Scientist: The target is mouse Cystatin-A: MIPGGLTEARPATAEVQEIADRVKAQLEEETNEKYEIFKAVEYKTQVVAGVNYFIKMDVGGGCFTHIKVFKDLSGKNNLELTGYQTNKTEDDELTYF

The starting antibody Fv, numbered sequentially along each chain, is: VH: QVQLQESGPGLVKPSETLSLTCTVSGFSVSSYRLHWVRQAPGKGLEWLGVILPSGNIYYNTPFTSRLTISVDTSKNQFSLKLSSVTAADTAVYYCARGGVYGMHHWGQGTLVTVSS VL: EIVLTQSPDFQSVTPKEKVTITCRASQSVYKNLHWYQQKPDQSPKLLIKHTSESLSGIPSRFSGSGSGTDFTLTINSLEAEDAATYYCQQSEDYPLTFGQGTKLEIK

The predicted pose of the binder on its target:
């Protein structure tokens, strides 16, 4: 099965910021960073057996981090940080990773 | 310092339940991905399952009916129970702490032999 | 289930030579492929995560490359202590799976 395609990029919403916030601690552990600025700026989605969110995070100082979060549609507590790319710029496009 | 250690009986009779505990130090069991992996003598690594910080659990397909993974946060431990064991379940069992990419810290492993 | 097939199963090598181990996935795992080393009677040790990212303390002679379905672990200038079994492991989809292993021995 081919994974569903990524949507076009959309501005982050309060809901997307909430998703990012729920995986912030996991990301900080993975990157050994403490993010004083952690603002979702845009996102793409992909439909799978749930939804993959690809989120561009402004982490301050002109630095961006892309994160991938899987949301299981069977339960409200089912979020999993499944990927990240650090050292991105504002102009780096969200892609599948 | 991050450490994981498996404990439990080294010998289990066929048809009984294999029960192992992983005791961890240097981190909280509730904060990381925690895996069980086994290795039959002379064979490769076989992933059994994982419990996520969210509480979500994923099992390898052949084990979904026999395997239970659980966490005891008060003791800083997580556990494996494998029911209805046979000789094919003889293996070294490892607990491991993982991140998004791979399993970074492993216990020393414990051999469990299934024999009458 | 994503099957990982390693090549070769076994290789006898001379110290100081370059060693290449491959891992082929039955479907794309993108870059979600990791490499482990296991010495006899020891636990596995993560060497390379996410295709090419070395763990702290791993000698620079170890490197990883690839994407999609084809991945390579390279050991530049093999040392005697590198005699071990090497496993690839994917984390793209559950269940997580390992390759069958590649055993390296020193001539």
């Amino acid at each position: 099965m081919i994974p569903g395609g990524l949507t076009e990029a959309r501005p982050a919403t309060a809901e997307v910021q909430e998703i990012a916030d729920r995986v912030k601690a996991q990301l900080e552990e993975e990157t050994n960073e403490k993010y004083e600025i952690f603002k979702a700026v845009e996102y793409k989605t992909q439909v799978v057996a749930g939804v993959n969110y690809f989120i561009k995070m402004d982490v301050g100082g002109g630095c961006f981090t892309h994160i991938k979060v899987f949301k299981d549609l069977s339960g409200k507590n089912n979020l999993e940080l499944t990927g990240y790319q650090t050292n991105k710029t504002e102009d780096d496009e969200l892609t599948y990773f | 310092q991050v450490q994981l250690q498996e404990s439990g009986p080294g010998l289990v009779k066929p048809s009984e339940t294999l029960s192992l505990t992983c005791t961890v130090s240097g981190f909280s069991v509730s904060s990381y991905r925690l895996h069980w992996v086994r290795q039959a003598p002379g064979k490769g690594l076989e992933w059994l399952g994982v419990i996520l910080p969210s509480g979500n659990i994923y099992y390898n397909t052949p084990f979904t009916s026999r395997l239970t993974i659980s966490v005891d946060t008060s003791k800083n431990q997580f556990s494996l129970k494998l029911s209805s064991v046979t000789a094919a379940d003889t293996a070294v069992y490892y607990c491991a702490r993982g991140g998004v990419y791979g399993m970074h810290h492993w216990g020393q492993g414990t051999l469990v032999t299934v024999s009458s | 289930e994503i099957v990982l097939t390693q090549s070769p199963d076994f290789q006898s090598v001379t110290p100081k030579e370059k060693v290449t181990i491959t891992c082929r996935a039955s479907q794309s795992v993108y870059k979600n492929l990791h490499w482990y080393q296991q010495k006899p009677d020891q636990s596995p040790k993560l060497l390379i995560k996410h295709t090419s990212e070395s763990l702290s303390g791993i000698p620079s002679r170890f490197s990883g490359s690839g994407s999609g379905t084809d991945f390579t672990l390279t050991i530049n200038s093999l040392e005697a202590e590198d005699a071990a079994t090497y496993y690839c492991q994917q984390s793209e989809d559950y269940p997580l799976t390992f390759g069958q292993g590649t055993k390296l021995e020193i001539k």

Colleague: Every structure and binding outcome here is a computed prediction, not a measurement.

Scientist: What comes of heavy-chain G to W at position 99 and Y to R at 101, with light-chain Y to V at 30?

Colleague: They are predicted to destabilize the complex greatly. Originally, heavy-chain Y101 rests against target G83 and Y84 and hydrogen-bonds to the Y84 backbone, while light-chain Y30 meets target Y96. The mutant has no reliable placement, so the starting design remains the baseline.

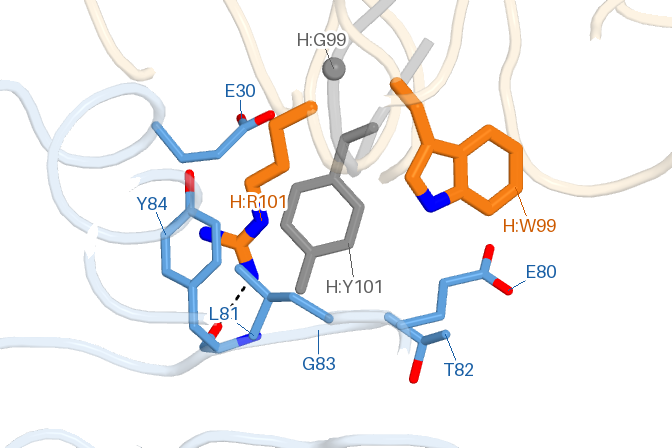
Heavy-chain Y to R at 101 and G to W at 99 near target E30 and Y84, with old side chains gray, new ones orange and target residues blue. Only one of the repeated predictions is pictured each time, with dashes for its possible hydrogen bonds; only those that persist from model to model count as bonds in the text.

Scientist: And light-chain E to L at position 92 with D to E at 93?

Colleague: This pair is predicted to stabilize the complex and becomes the baseline. Light-chain 92 gives up its hydrogen bond to target Y96 and grazes K68, while light-chain E93 brushes target M1. Light-chain Y30 gains packing against target F97, which may explain the benefit.

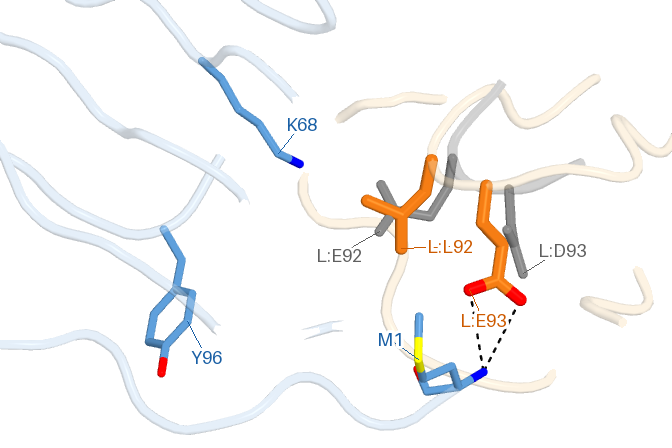
Light-chain E to L at 92 and D to E at 93, with target M1, K68 and Y96.

Scientist: What about heavy-chain Y to K at position 32 and light-chain Y to V at 30?

Colleague: Destabilization is predicted, so neither stays. Heavy-chain 32 trades a hydrogen bond to target E29 for a salt bridge, and light-chain V30 still lies against target Y96 and F97. Contacts also appear elsewhere, leaving the setback unexplained.

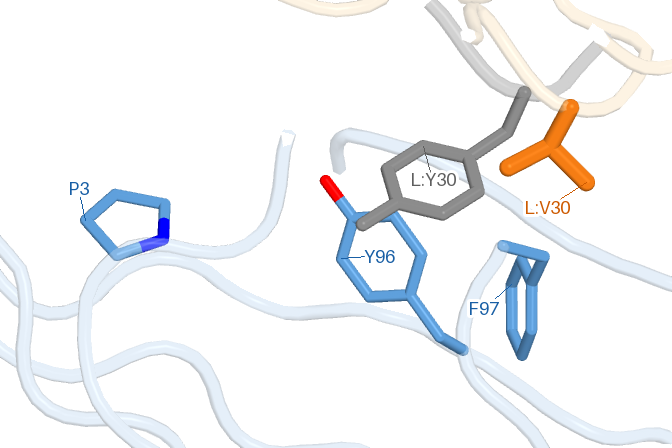
Light-chain Y to V at 30, with target P3, Y96 and F97.

Scientist: Heavy-chain N to S at position 56 and Y to T at 101?

Colleague: These are predicted to destabilize the complex severely and are dropped. Heavy-chain N56 normally hydrogen-bonds to target D72 and N78. Shortening it while removing the ring at 101 may weaken separate footholds, but no dependable pose emerges.

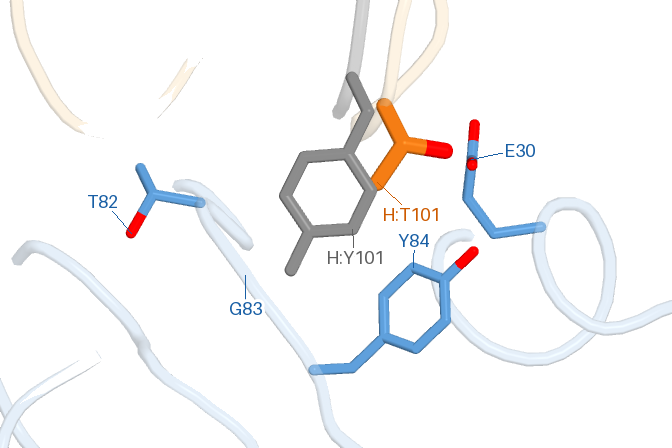
Heavy-chain Y to T at 101, with target G83 and Y84.

Scientist: How about heavy-chain R to N at position 33, L to R at 52 and Y to L at 101?

Colleague: The prediction is strong destabilization, with no settled pose. In the baseline, which stands, heavy-chain R33 pairs its charge with target E80 and hydrogen-bonds to the L81 backbone, while heavy-chain L52 leans on E80. No single mutation can be blamed.

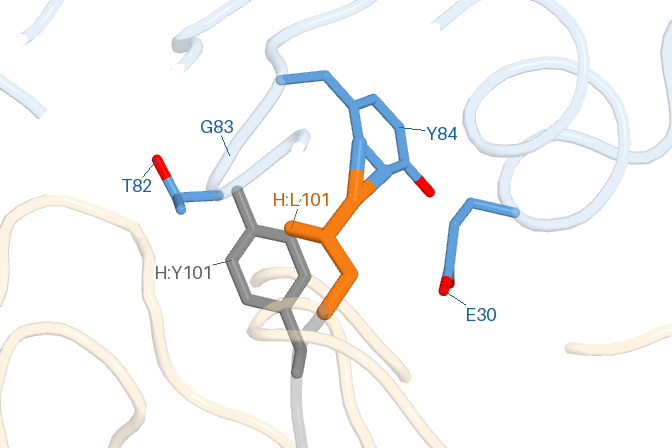
Heavy-chain Y to L at 101, with target T82, G83 and Y84.

Scientist: Suppose heavy-chain N to S at position 56 and Y to T at 101 come with light-chain Y to R at 94?

Colleague: Predicted stability is about unchanged, so the baseline holds. Heavy-chain S56 bonds to target N78, heavy-chain T101 makes only glancing contact, and light-chain R94 replaces tyrosine's hydrogen bond to target E80 with a salt bridge. The same heavy-chain pair fares far worse alone, so R94 appears to compensate.

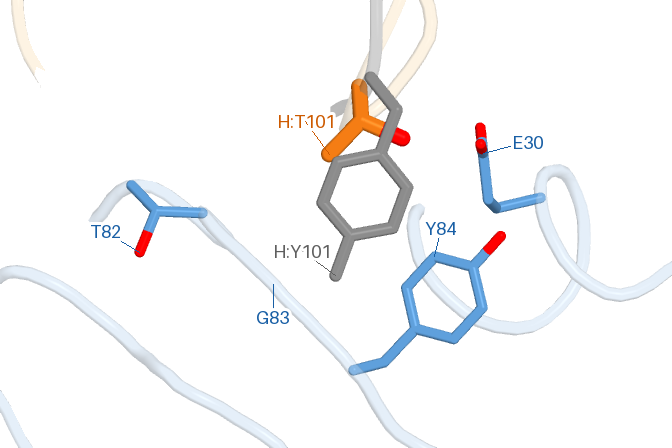
Heavy-chain Y to T at 101, with target E30, T82 and Y84.

Scientist: And heavy-chain Y to L at position 101 with light-chain L to E at 92?

Colleague: That step is predicted to destabilize the complex greatly and is discarded. It removes the ring beside target Y84 and reverses an accepted mutation, though the pose is too uncertain to interpret.

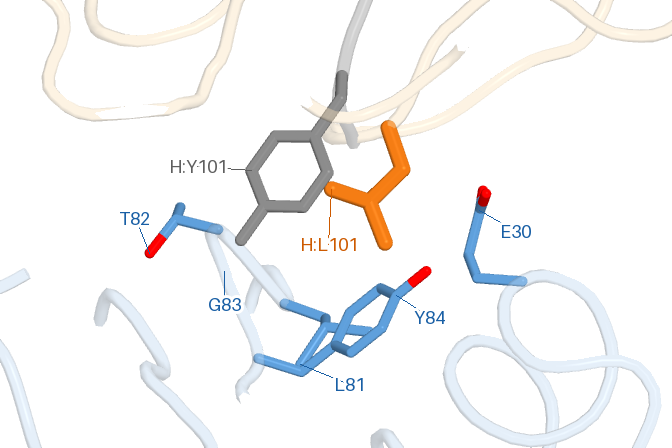
Heavy-chain Y to L at 101, with target L81, G83 and Y84.

Scientist: What does heavy-chain Y to K at both positions 58 and 101 do?

Colleague: It leaves predicted stability much the same and is not adopted. Heavy-chain 58 only skims the target either way. Heavy-chain K101 loses the backbone hydrogen bond but still lies against target Y84, perhaps using its long hydrocarbon stem in place of the ring.

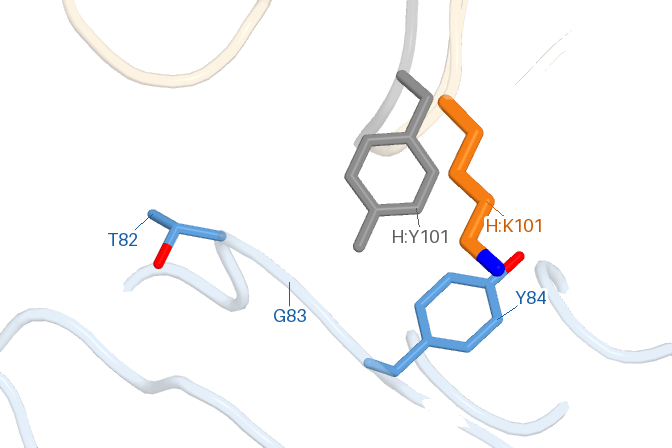
Heavy-chain Y to K at 101, with target T82, G83 and Y84.

Scientist: Now heavy-chain S to K at position 31, with light-chain T to A at 51 and Y to R at 94?

Colleague: Together they are predicted to stabilize the complex, and all carry forward. Light-chain 94 exchanges hydrogen bonding and packing with target E80 for a salt bridge, while the other positions make no lasting contact here. Charge pairing is a plausible cause, though this step does not isolate it.

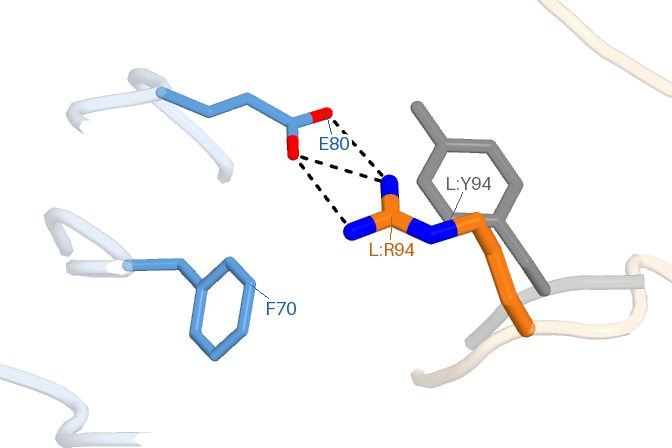
Light-chain Y to R at 94, with target F70 and E80.

Scientist: Heavy-chain I to T at position 57 and light-chain K to E at 31?

Colleague: The predicted effect is roughly neutral, and the baseline stays. Neither position engages the target steadily, before or after. Elsewhere, heavy-chain N56 gains packing against target N78, while heavy-chain Y58 loses a hydrogen bond to target D72.

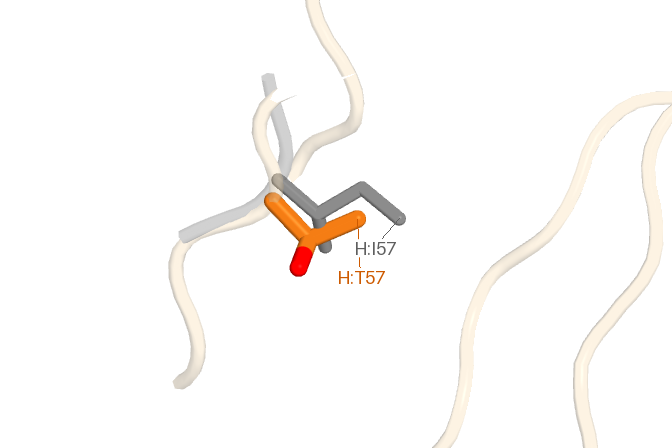
Heavy-chain I to T at 57, with no target residue near enough to show.

Scientist: What about heavy-chain L to N at position 52 and V to F at 100, plus light-chain K to I at 49?

Colleague: Severe destabilization is predicted, so none is kept. Heavy-chain V100 nestles among target E30 and L81 through Y84, with its backbone hydrogen-bonded to E30. Phenylalanine may be too bulky there, but the accompanying mutations and unresolved pose leave that open.

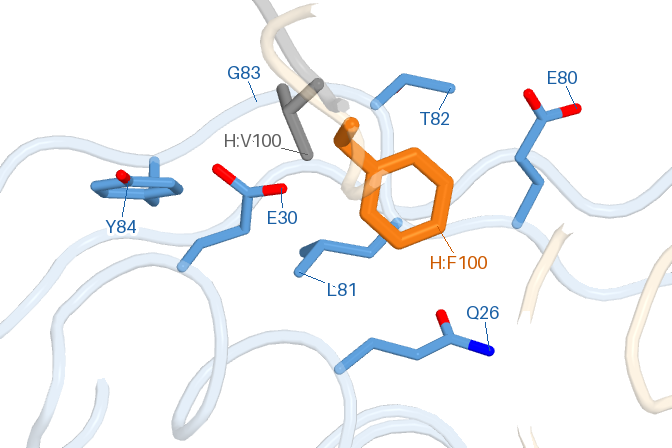
Heavy-chain V to F at 100, with target E30, L81 and Y84.

Scientist: And heavy-chain R to E at position 97 with light-chain K to E at 31?

Colleague: These are predicted to stabilize the complex, giving a new baseline. Neither position holds a steady target contact in either form, and heavy-chain V100 loses its packing against target G83. The contacts do not explain the gain.

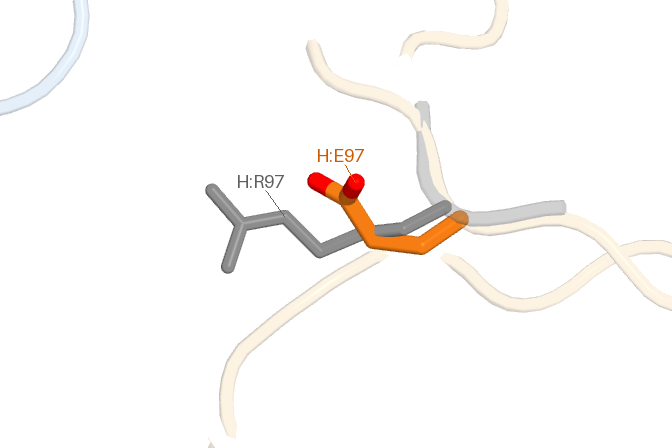
Heavy-chain R to E at 97, with no target residue close enough to draw.

Scientist: How do heavy-chain G to Y at position 99 and light-chain N to K at 32 fare?

Colleague: They are predicted to destabilize the complex and are left behind. Both positions go from faint contact to hydrogen bonding, heavy-chain Y99 with target E29 and light-chain K32 with the target F97 backbone. However, K32 approaches the like-charged target K68, and heavy-chain Y101 loses its bond to the target Y84 backbone. Those costs may outweigh the gains.

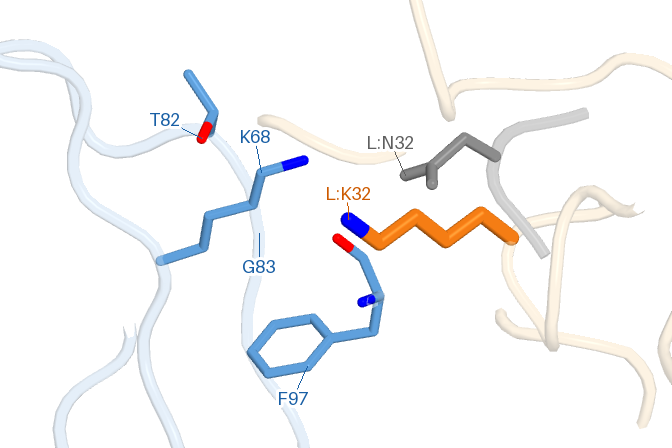
Light-chain N to K at 32, with target K68 and F97.

Scientist: Heavy-chain R to Y at position 33 and Y to S at 101, with light-chain N to K at 32?

Colleague: A large predicted destabilization rules this set out. No trustworthy pose results, but losing the heavy-chain charge facing target E80 and the ring beside target Y84 could both contribute.

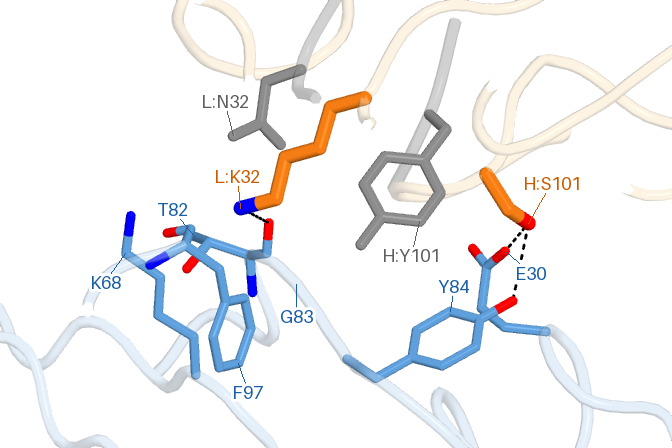
Heavy-chain Y to S at 101 and light-chain N to K at 32, with target K68, Y84 and F97.

Scientist: What follows from heavy-chain N to H at position 56, with light-chain H to M at 50 and R to N at 94?

Colleague: The complex is predicted to be greatly destabilized, so the baseline stands. Light-chain N94 cannot form a salt bridge with target E80, and heavy-chain H56 may not reproduce asparagine's bond to target D72. The antibody's placement is uncertain.

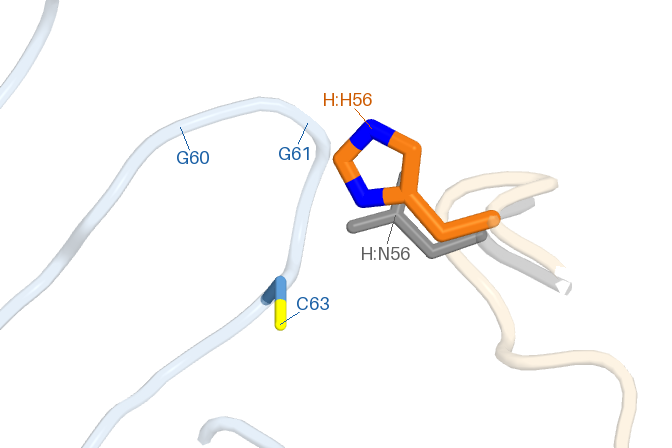
Heavy-chain N to H at 56, with the old binder overlaid on the new pose beside target G60, G61 and C63.

Scientist: And heavy-chain V to Y at position 100 with Y to E at 101?

Colleague: This pair is predicted to destabilize the complex sharply and is set aside. Both original side chains press against target Y84. Added bulk and negative charge may disrupt that fit, although no credible pose shows how.

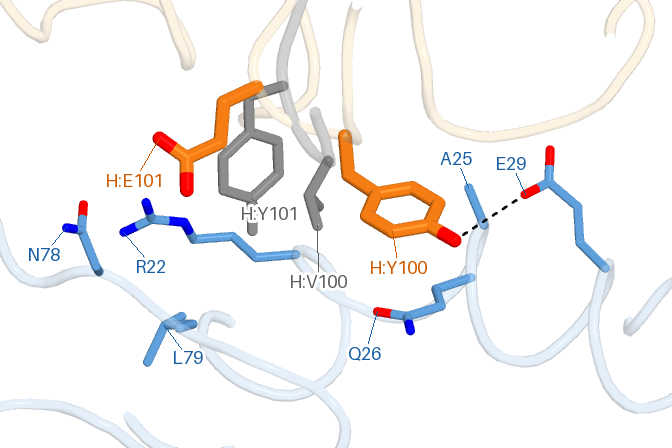
Heavy-chain V to Y at 100 and Y to E at 101, with the old binder overlaid on the new pose near target Q26, E29 and N78.

Scientist: How about heavy-chain I to T at position 57, E to R at 97 and Y to S at 101?

Colleague: They are predicted to destabilize the complex greatly and are not retained. Heavy-chain 57 and 97 still lack steady contacts, while S101 loses tyrosine's hold on target G83 and Y84. Serine may be too short, though the reversal at 97 could also matter.

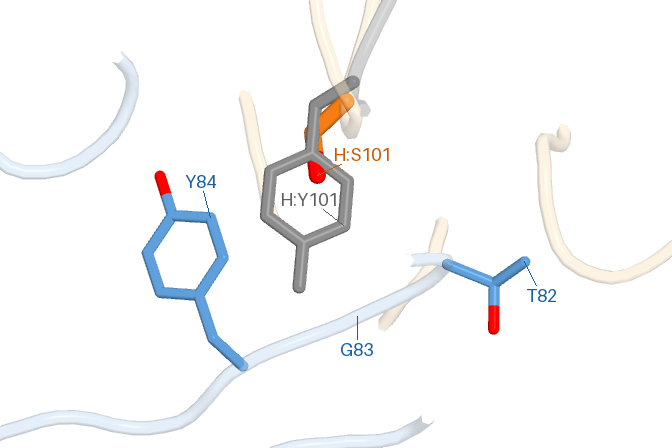
Heavy-chain Y to S at 101, with target T82, G83 and Y84.

Scientist: Which design is best overall?

Colleague: It carries heavy-chain K31 and E97 with light-chain E31, A51, L92, E93 and R94. Its complex is predicted to be far more stable than the starting one, with moderate confidence in the interface: VH: QVQLQESGPGLVKPSETLSLTCTVSGFSVSKYRLHWVRQAPGKGLEWLGVILPSGNIYYNTPFTSRLTISVDTSKNQFSLKLSSVTAADTAVYYCAEGGVYGMHHWGQGTLVTVSS VL: EIVLTQSPDFQSVTPKEKVTITCRASQSVYENLHWYQQKPDQSPKLLIKHASESLSGIPSRFSGSGSGTDFTLTINSLEAEDAATYYCQQSLERPLTFGQGTKLEIK

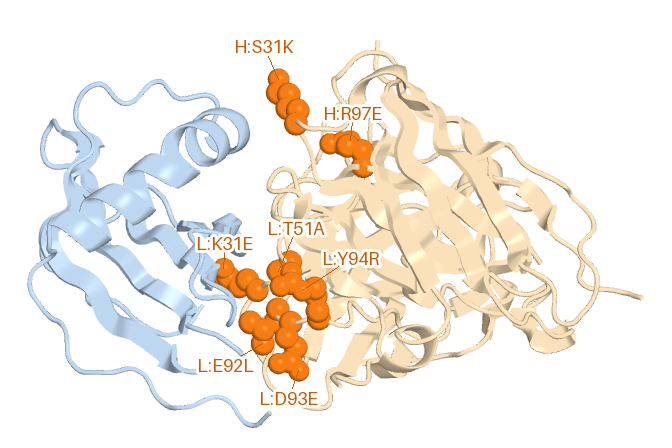
The final complex, with the target pale blue, the binder pale orange and mutated side chains as orange spheres.

Scientist: What does this target want from a binder?

Colleague: The predictions favor positive charge around target E80, from heavy-chain R33 and light-chain R94, with hydrophobic heavy-chain L52 alongside. Against the target strand from L81 to Y84, they favor compact heavy-chain V100 and aromatic Y101. Around that core, heavy-chain Y32 hydrogen-bonds to target E29, which heavy-chain K31 also salt-bridges in the final model. Polar heavy-chain N56 meets target D72 and N78, and the ring of light-chain Y30 covers target Y96 and F97.

They disfavor bulky rings at heavy-chain 99 or 100, positive charge near target K68, and most replacements of heavy-chain Y101, although lysine and threonine are tolerated in particular combinations. Because the mutations come in groups, these preferences for individual positions remain inferences.